User: The target is a metal-binding protein from Streptosporangiaceae: MSVVTTYAVEGMTCGGCANRVRSALTTGIPGVDVIEVDPKAGRVQLSSAAPVSEEAVQAAVEKSGYRFAGILS

The starting design is an antibody Fv: VH: EVQLVESGGGLVKPGGSLRLSCAASGFTFSSYTMHWVRQAPGKGLEWVSSIRWNGRYTYYADSVKGRFTISRDNSGNSLFLQMNSLRVEDTAVYYCARPMPYGGYTYGDGGLDNWGQGTLVTVSS VL: QSVLTQTPSASGTPGQRVTISCSGSRSNIGDDDVYWFQQFPGAAPQLLIYRDNNRPSGVPARFSGSKSDTSASLAISGLRSEDEAHYYCAAIDLSRDAYVFGGGTKVTVL

Modelled complex:
């Protein structure tokens, strides 16, 4: 059973933005699957076998150059 | 008006150190990732280093890793590059550069729409 | 040995179309956006094209960008003597965590 979590991410204004965020998350958080990056909505959806720390998600997002704005669901 | 003004360049011997500064004005400096880009005389552009808006994430070209340190003082609207163990091949004009804002966001774009005038670093015996 | 490979020079007569190429890889041009810079002698670079094919305010419409797969192109239509400059492509490279430039193309107006 996987855990699906949606996060708010601001500053994704381009097509390359989605790829930067996806790359940072998959590299920075082993075992995570990035379901969706929606730059227009400012949302990122992850799937993982175990819960992922919010701090790890924040670090990956900020490293990629965007603002982590919290957990949505 | 956005302004970026580099300073701190000069003549230094190989193995020496210099600290470059970039004074920023006319925009909310603390909202922007900032970059250093250099250009050796008669050569092309080479990205040197970047620092995220909050100062927590830094990036370096392989040619400068371990020798250069980028930093920022957001309350003082200043970007810095500490250059240690300088080599002749570090001779260049050093620019600070700011990415363009787009759609109200300033963090992640690679379009460097504002550049300083540059400061010359000459590394020579 | 720039990460992005540009043709080193291009030339044309006034009114002609000049195309500058920039070759990269999946980790930069393929998966991220392409930027172009114009640089006149003695001056700092200026942003010419951002995010593949967009022009900043003040850049004439005769400059256009495009990309396909892992390559990008800058086209200058209606070439003018004031277009004589160096042109650089750039991108973020996701595998290197780096901002990368091409080696530059000198455009000469004959």
């Amino acid at each position: 059973m996987s855990v699906v979590t949606t996060y708010a991410v601001e500053g994704m204004t381009c097509g390359g933005c989605a790829n930067r965020v996806r790359s940072a998350l998959t590299t920075g958080i082993p075992g995570v699957d990035v379901i969706e990056v929606d730059p227009k909505a400012g949302r990122v959806q992850l799937s993982s076998a175990a819960p992922v720390s919010e701090e790890a998600v924040q670090a990956a997002v900020e490293k990629s150059g965007y603002r982590f704005a919290g957990i949505l669901s | 008006e956005v302004q970026l003004v580099e300073s701190g360049g000069g003549l230094v011997k190989p193995g020496g150190s210099l600290r470059l500064s970039c004074a920023a004005s006319g925009f909310t400096f603390s909202s922007y990732t900032m970059h250093w880009v250099r250009q050796a005389p008669g050569k092309g552009l080479e990205w040197v280093s970047s620092i995220r808006w909050n100062g927590r994430y830094t990036y370096y070209a392989d040619s400068v890793k371990g020798r250069f340190t980028i930093s920022r003082d957001n309350s003082g609207n200043s970007l810095f590059l500490q250059m240690n163990s300088l080599r002749v091949e570090d001779t260049a004009v050093y620019y600070c550069a700011r990415p363009m804002p787009y759609g109200g966001y300033t963090y992640g774009d690679g379009g460097l729409d504002n550049w300083g005038q540059g400061t010359l670093v000459t590394v020579s015996s | 040995q720039s990460v992005l490979t540009q043709t080193p020079s291009a030339s044309g007569t006034p009114g002609q179309r000049v195309t500058i190429s920039c070759s990269g890889s999946r980790s930069n041009i393929g998966d991220d956006d392409v930027y172009w810079f114009q640089q006149f002698p003695g001056a700092a670079p200026q942003l010419l094209i951002y995010r593949d094919n967009n022009r900043p305010s003040g850049v004439p419409a005769r400059f256009s960008g495009s990309k396909s797969d892992t390559s990008a192109s800058l086209a200058i239509s209606g070439l003018r003597s004031e277009d004589e400059a160096h042109y650089y492509c750039a991108a973020i490279d996701l595998s290197r965590d780096a901002y990368v430039f091409g080696g530059g193309t000198k455009v000469t107006v004959l």

How does it sit on the target?

Model: The structures and binding effects are all computed, not measured, and may be mistaken. H: and L: mark the heavy and light chains, each numbered sequentially; unprefixed residues are the target's.

CDR-H2 covers the end of a helix around Glu62 and Lys63. CDR-H3 lies across Gly11, Thr13 and the stretch from Gly65 to Arg67. The light chain surrounds Arg20 on another helix.

User: Should I expect H:R56G, H:Y105Q and L:L94I together to leave binding intact, or change it?

Model: Change it, much for the worse, the prediction says. Originally H:Arg56 grazes Glu62, H:Tyr105 lies against Glu10, Gly11 and Thr13, and L:Leu94 rests on Asn19 and Arg20. The variant cannot be placed reliably, so its contacts offer no explanation. The starting design remains the current lead.

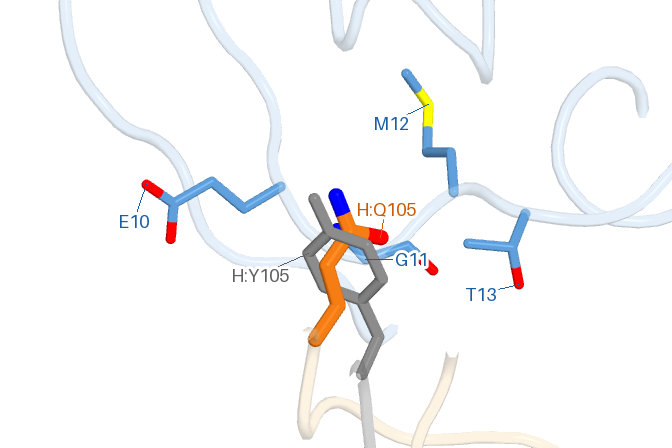
H:Y105Q near Glu10, Gly11, Met12 and Thr13, with the old side chain gray, the new one orange and target residues blue. In every panel, a dashed line is a polar contact in that particular model; the text counts only contacts that most of the models share.

User: In what direction, if any, would H:Y59M, H:Y105T and L:R51I move binding?

Model: Upward in the prediction, making this the current lead. H:Met59 only brushes Lys63, whose backbone the tyrosine hydrogen-bonded. H:Thr105 keeps just Gly11 from the ring's contacts, L:Ile51 meets Cys14 as arginine did, and H:Tyr57 gains Ala59. An uncharged, hydrophobic neighbor may suit Cys14, but no mutation can be credited individually.

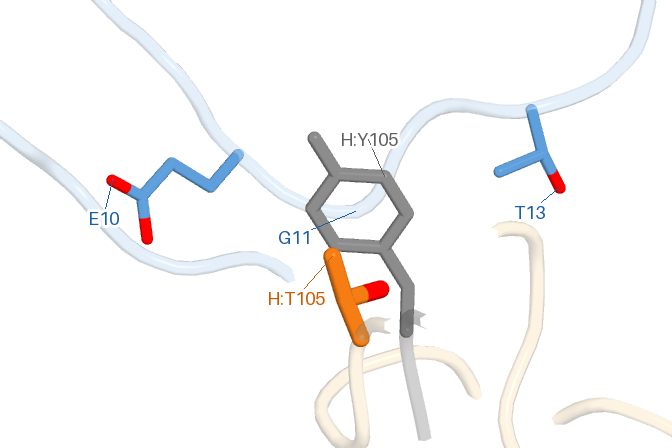
H:Y105T beside Glu10, Gly11 and Thr13.

User: Does the L:D32F variant lose affinity?

Model: Yes, predicted affinity drops. In CDR-L1, L:Asp32 forms a salt bridge with Arg20. Phenylalanine touches Gly16 and Arg20 but cannot pair with the charge, and the hydrogen bond from L:Tyr35 to Arg20 disappears. Arg20 now pairs with H:Asp109, but also sits near the like-charged H:Arg52.

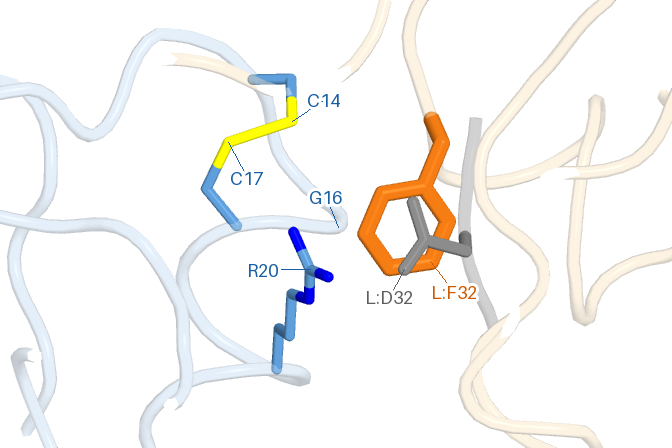
L:D32F with Cys14, Gly16, Cys17 and Arg20.

User: If H:R52F, H:N54V and L:D33H were made, would binding suffer?

Model: Yes, modelled binding suffers badly. In the current lead, H:Arg52 hydrogen-bonds to the backbone of Glu62, Lys63 and Ser64, while H:Asn54 skims Glu62 and L:Asp33 skims Cys14, Gly16 and Arg20. Phenylalanine cannot supply arginine's bonds, a plausible cause, though no dependable structure of the complex emerges.

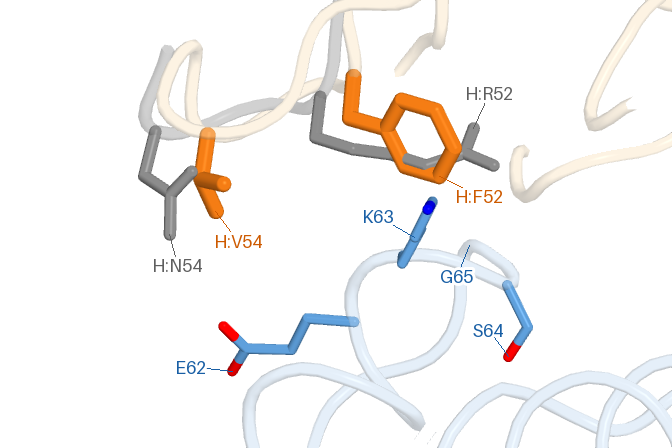
H:R52F and H:N54V near Glu62 through Gly65.

User: Should I expect H:T105N to leave binding intact, or change it?

Model: Expect it to stay about the same. Asparagine keeps this CDR-H3 position against Gly11 and adds a hydrogen bond to its backbone, while H:Trp53 loses Tyr66. An added hydrogen bond need not help, since polar groups give up water to form one. The current lead keeps threonine.

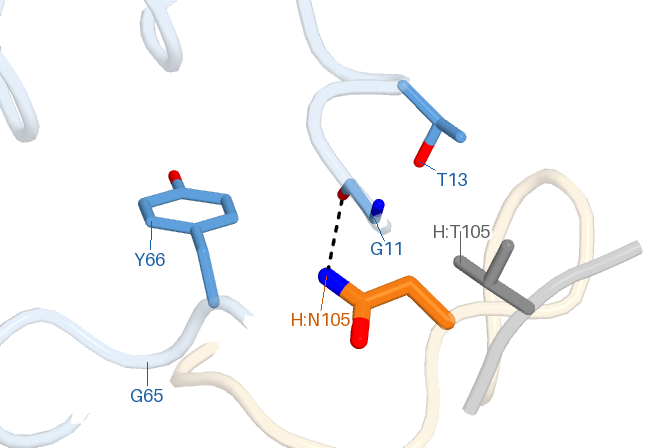
H:T105N with Gly11, Thr13, Gly65 and Tyr66.

User: Which way, if any, would L:D31Y move binding?

Model: Downward, in the prediction. L:Asp31 bonds to Asn19 through its own backbone. Tyrosine leans on Asn19 and bonds to that residue's backbone, but Arg20 loses its packing with L:Asp32 and its bond with L:Tyr35, and H:Thr105 leaves Gly11. The local gain seems to unsettle more useful contacts.

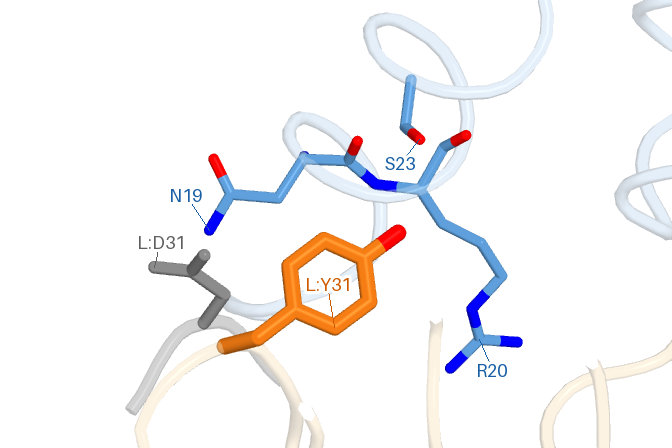
L:D31Y beside Asn19, Arg20 and Ser23.

User: Does the H:R52N variant lose affinity?

Model: Yes, computed affinity is lower. Asparagine only grazes Glu62, apparently too short to replace arginine's bonds to the helix end. H:Gly108 also loses its backbone bond with Gly65, and a new salt bridge between H:Arg56 and Glu62 does not make up the difference.

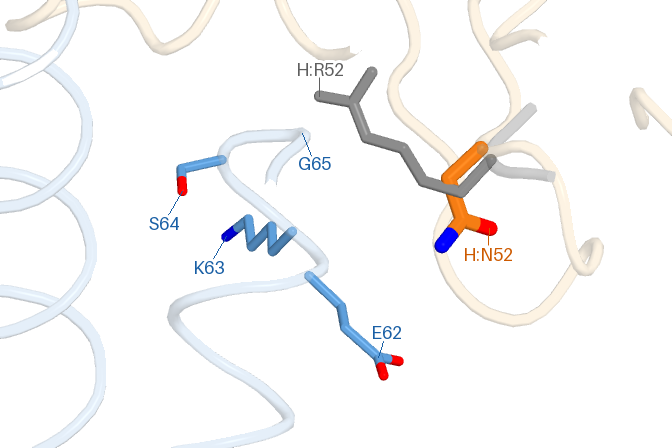
H:R52N near Glu62, Lys63, Ser64 and Gly65.

User: If H:D109F, L:Y35L and L:I51S were made, would binding suffer?

Model: Yes, predicted binding falls sharply. In the current lead, H:Asp109 brushes Arg20 and Ser64, L:Tyr35 hydrogen-bonds to Arg20, and L:Ile51 rests on Cys14. Removing an acid and a hydroxyl near Arg20 may be costly, but the variant has no trustworthy placement to confirm this.

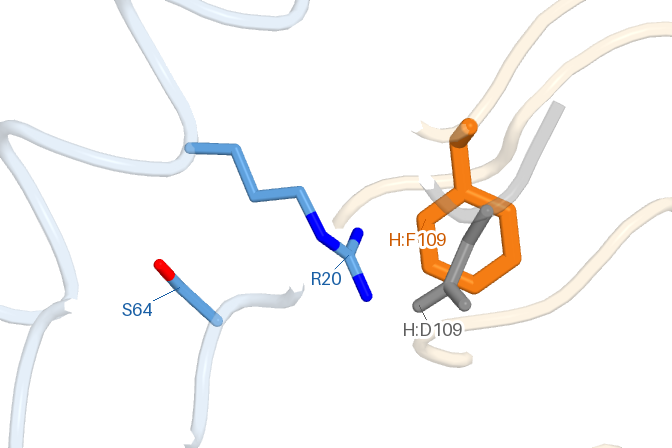
H:D109F near Arg20 and Ser64.

User: Should I expect H:R52Y to leave binding intact, or change it?

Model: Change it, with a large predicted loss. Tyrosine lies against Glu62, Lys63 and Gly65, but of arginine's backbone bonds keeps only that to Lys63. H:Thr105 leaves Gly11, although H:Tyr57 gains a bond to Ala59 and H:Gly108 to Arg20. Reach alone seems insufficient: a helix's C-terminal end exposes carbonyl oxygens, which probably favor arginine's positive charge and spread of hydrogen-bond donors.

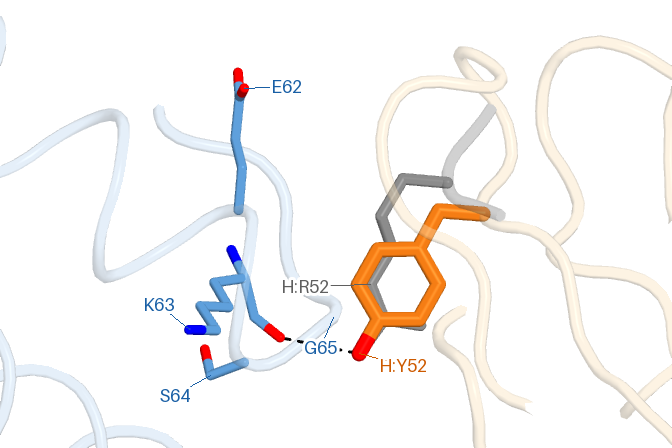
H:R52Y beside Glu62 through Gly65.

User: In what direction, if any, would H:G103D move binding?

Model: Downward, as modelled. H:Gly103 skims Thr13, whereas aspartate finds no lasting partner. H:Tyr102 slips off Thr13, H:Thr105 leaves Gly11, and H:Arg52 loses its bond to Ser64. Glycine may allow a CDR-H3 shape that positions its neighbors.

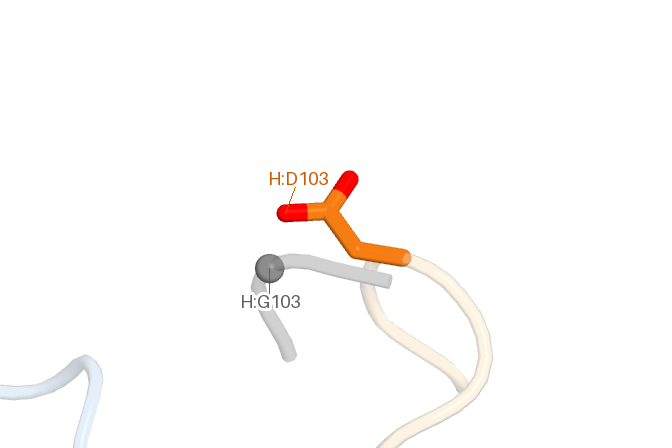
H:G103D, with the old binder laid onto the new pose and no target residue close enough to draw.

User: Does the variant with H:G103A, H:Y107R and L:L94I lose affinity?

Model: Yes, a loss is expected. H:Ala103 and H:Arg107 hold no stable contact, giving up Thr13 and Arg67 respectively, and L:Ile94 keeps Asn19 and Arg20 but not Ser23. Arg20 gains a salt bridge with H:Asp109 but loses packing with L:Asp32, and the bonds from H:Arg52 to Glu62 and H:Gly108 to Gly65 break. Arg67 may repel the new arginine, though the mutations' effects cannot be separated.

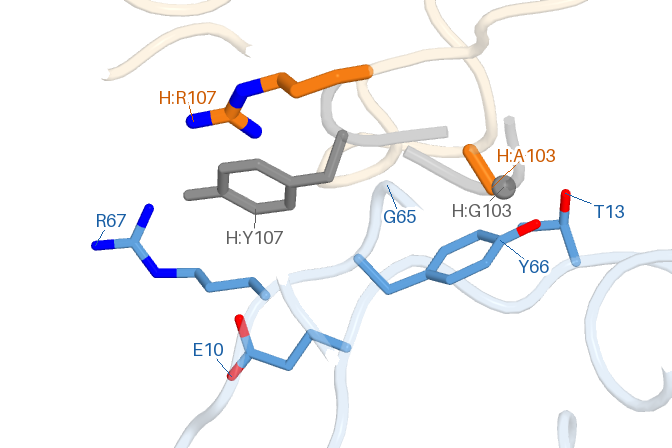
H:Y107R and H:G103A with Glu10, Thr13, Gly65, Tyr66 and Arg67.

User: If L:D32P were made, would binding suffer?

Model: Yes, computed binding weakens. Proline gives up both the packing and the salt bridge with Arg20, while L:Asp31 settles against Asn19. Since phenylalanine also falls short here, the negative charge is probably what matters.

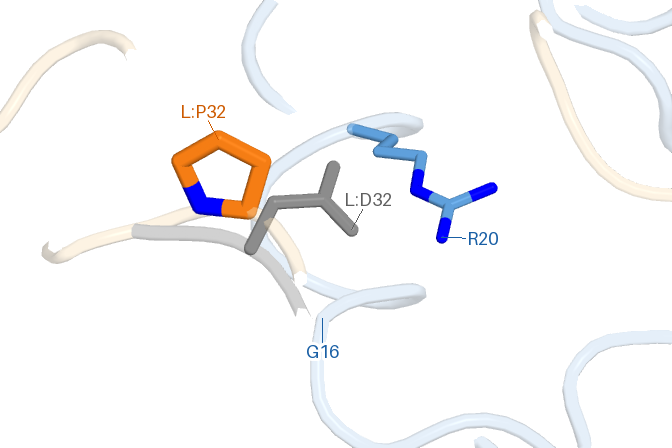
L:D32P near Gly16 and Arg20.

User: Should I expect H:G110A to leave binding intact, or change it?

Model: Change it, much for the better in the prediction, so it joins the current lead. Neither glycine nor alanine touches the target consistently, so direct contacts do not explain the gain. Alanine restricts the backbone and might steady CDR-H3 in its bound shape.

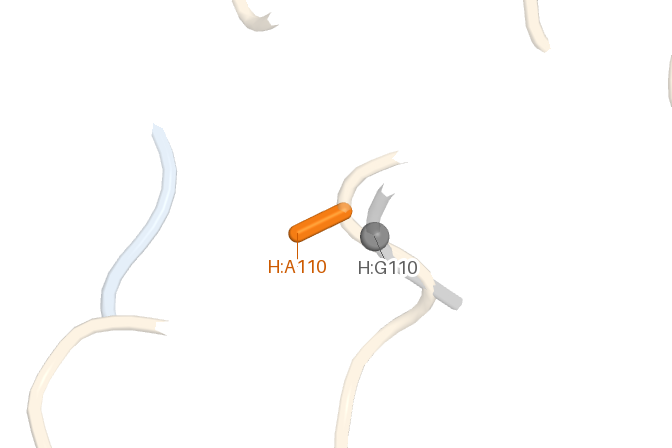
H:G110A, with no target residue near enough to draw.

User: Which way, if any, would H:G108W move binding?

Model: Steeply downward, as computed. H:Gly108 bonds backbone to backbone with Gly65. Tryptophan trades that for glancing contacts with Cys14, Cys17, Arg20 and Tyr66, and H:Met59 loses Lys63. The bulky ring probably prevents the close approach that glycine allows.

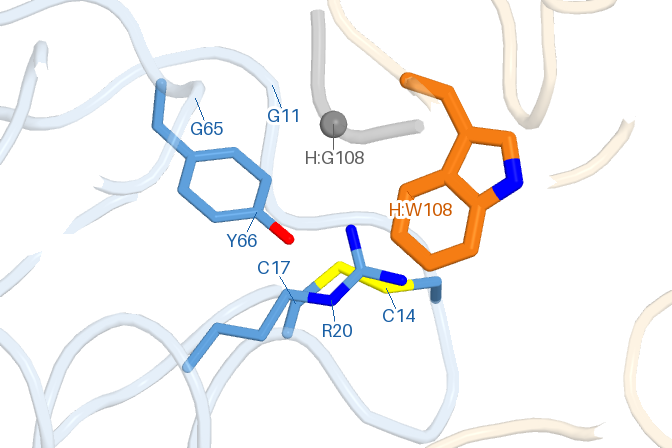
H:G108W among Gly11, Cys14, Cys17, Arg20, Gly65 and Tyr66.

User: Does the variant with H:Y107P, H:G111A and L:D33H lose affinity?

Model: Yes, much predicted affinity is lost. H:Pro107 exchanges Arg67 for Cys14, Cys17 and a backbone bond to Arg20, and H:Ala111 stays off the target like the glycine. L:His33 touches Cys14 and Gly16, where aspartate rests on Gly15 and bonds to Gly16's backbone. Despite some new contacts elsewhere, bonds from H:Arg52 to Ser64 and H:Tyr102 to Thr13 vanish. CDR-H3 may be reshaped, but no single mutation can be blamed.

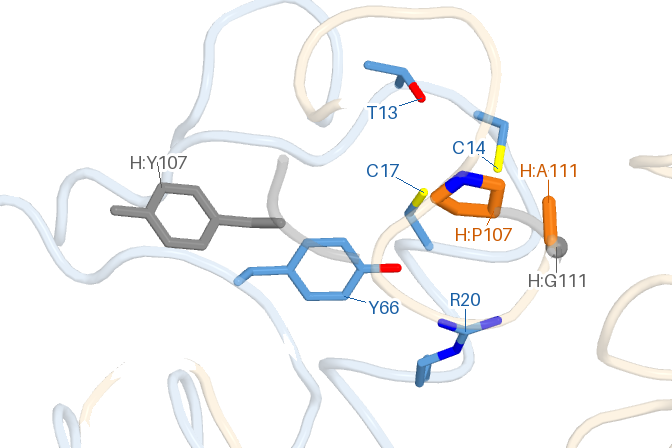
H:Y107P and H:G111A near Thr13, Cys14, Cys17, Arg20 and Tyr66, with the old binder laid onto the new pose.

User: If H:G108W, L:D31H and L:D32Y were made, would binding suffer?

Model: Yes, severely, by prediction. The original residues bond to Gly65, Asn19 and Arg20 respectively, and the variant's position on the target is uncertain. The tryptophan is unfavorable alone, and losing the Arg20 salt bridge probably adds to the damage.

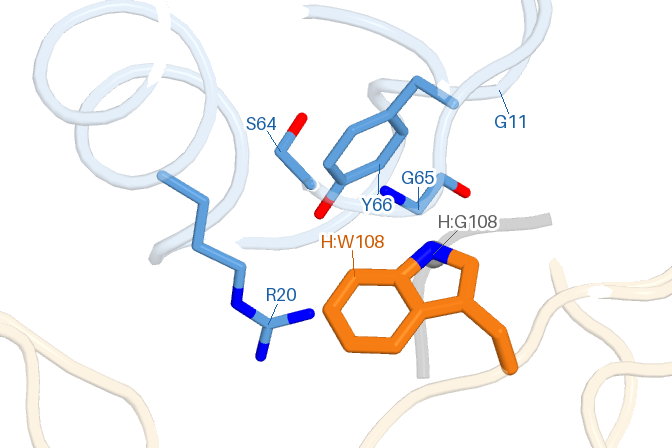
H:G108W near Gly11, Arg20, Ser64, Gly65 and Tyr66, with the variant laid onto the earlier design's pose.

User: Should I expect H:Y57Q, H:T105V and H:D109M to leave binding intact, or change it?

Model: Expect a large change for the worse. H:Gln57 keeps Glu62 and Lys63 but loses Ala59, H:Val105 leaves Gly11 and Thr13, and H:Met109 merely grazes Arg20, to which the aspartate's backbone bonds. Bonds to Ser64, Thr13 and Gly65 also break. New salt bridges to Glu62 and Lys63 apparently cannot compensate, and each mutation's share is unknown.

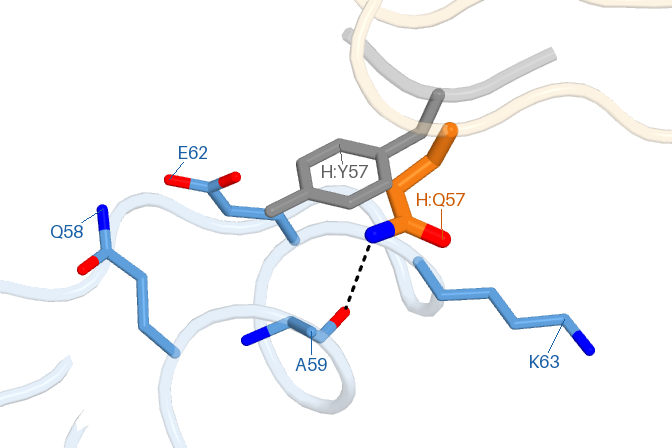
H:Y57Q beside Gln58, Ala59, Glu62 and Lys63.

User: Which design comes out best?

Model: The one carrying H:Y59M, H:Y105T, H:G110A and L:R51I, predicted to bind far better than the start, with a confidently modelled interface: VH: EVQLVESGGGLVKPGGSLRLSCAASGFTFSSYTMHWVRQAPGKGLEWVSSIRWNGRYTMYADSVKGRFTISRDNSGNSLFLQMNSLRVEDTAVYYCARPMPYGGTTYGDAGLDNWGQGTLVTVSS VL: QSVLTQTPSASGTPGQRVTISCSGSRSNIGDDDVYWFQQFPGAAPQLLIYIDNNRPSGVPARFSGSKSDTSASLAISGLRSEDEAHYYCAAIDLSRDAYVFGGGTKVTVL

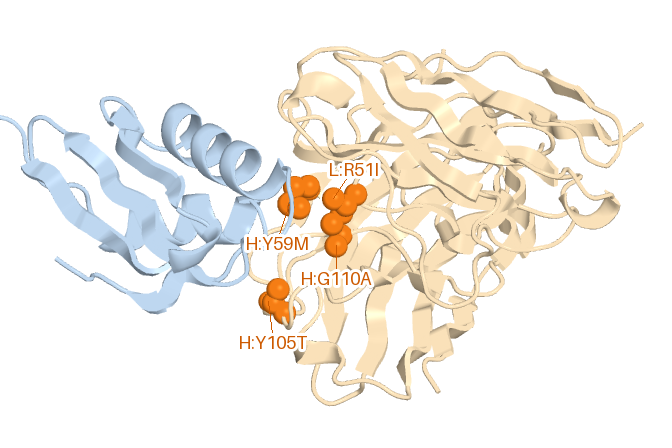
The whole final complex, target pale blue and binder pale orange, with side chains that differ from the start as orange spheres.

User: What does this target want from a binder?

Model: The predictions favor two polar anchors: H:Arg52 donating hydrogen bonds to the helix end from Glu62 to Ser64, and acidic L:Asp32 pairing with Arg20, supported by the hydroxyl of L:Tyr35. Aromatic H:Trp53 and H:Tyr57 pack around the first, and aliphatic L:Ile92 and L:Leu94 around the second.

In CDR-H3, they favor keeping H:Gly103 and H:Gly108, with H:Tyr107 against Arg67 and a small H:Ala110 away from the target. Threonine and asparagine serve about equally at H:105. They disfavor bulky rings at H:108 or L:31, and trading either anchor for new contacts elsewhere.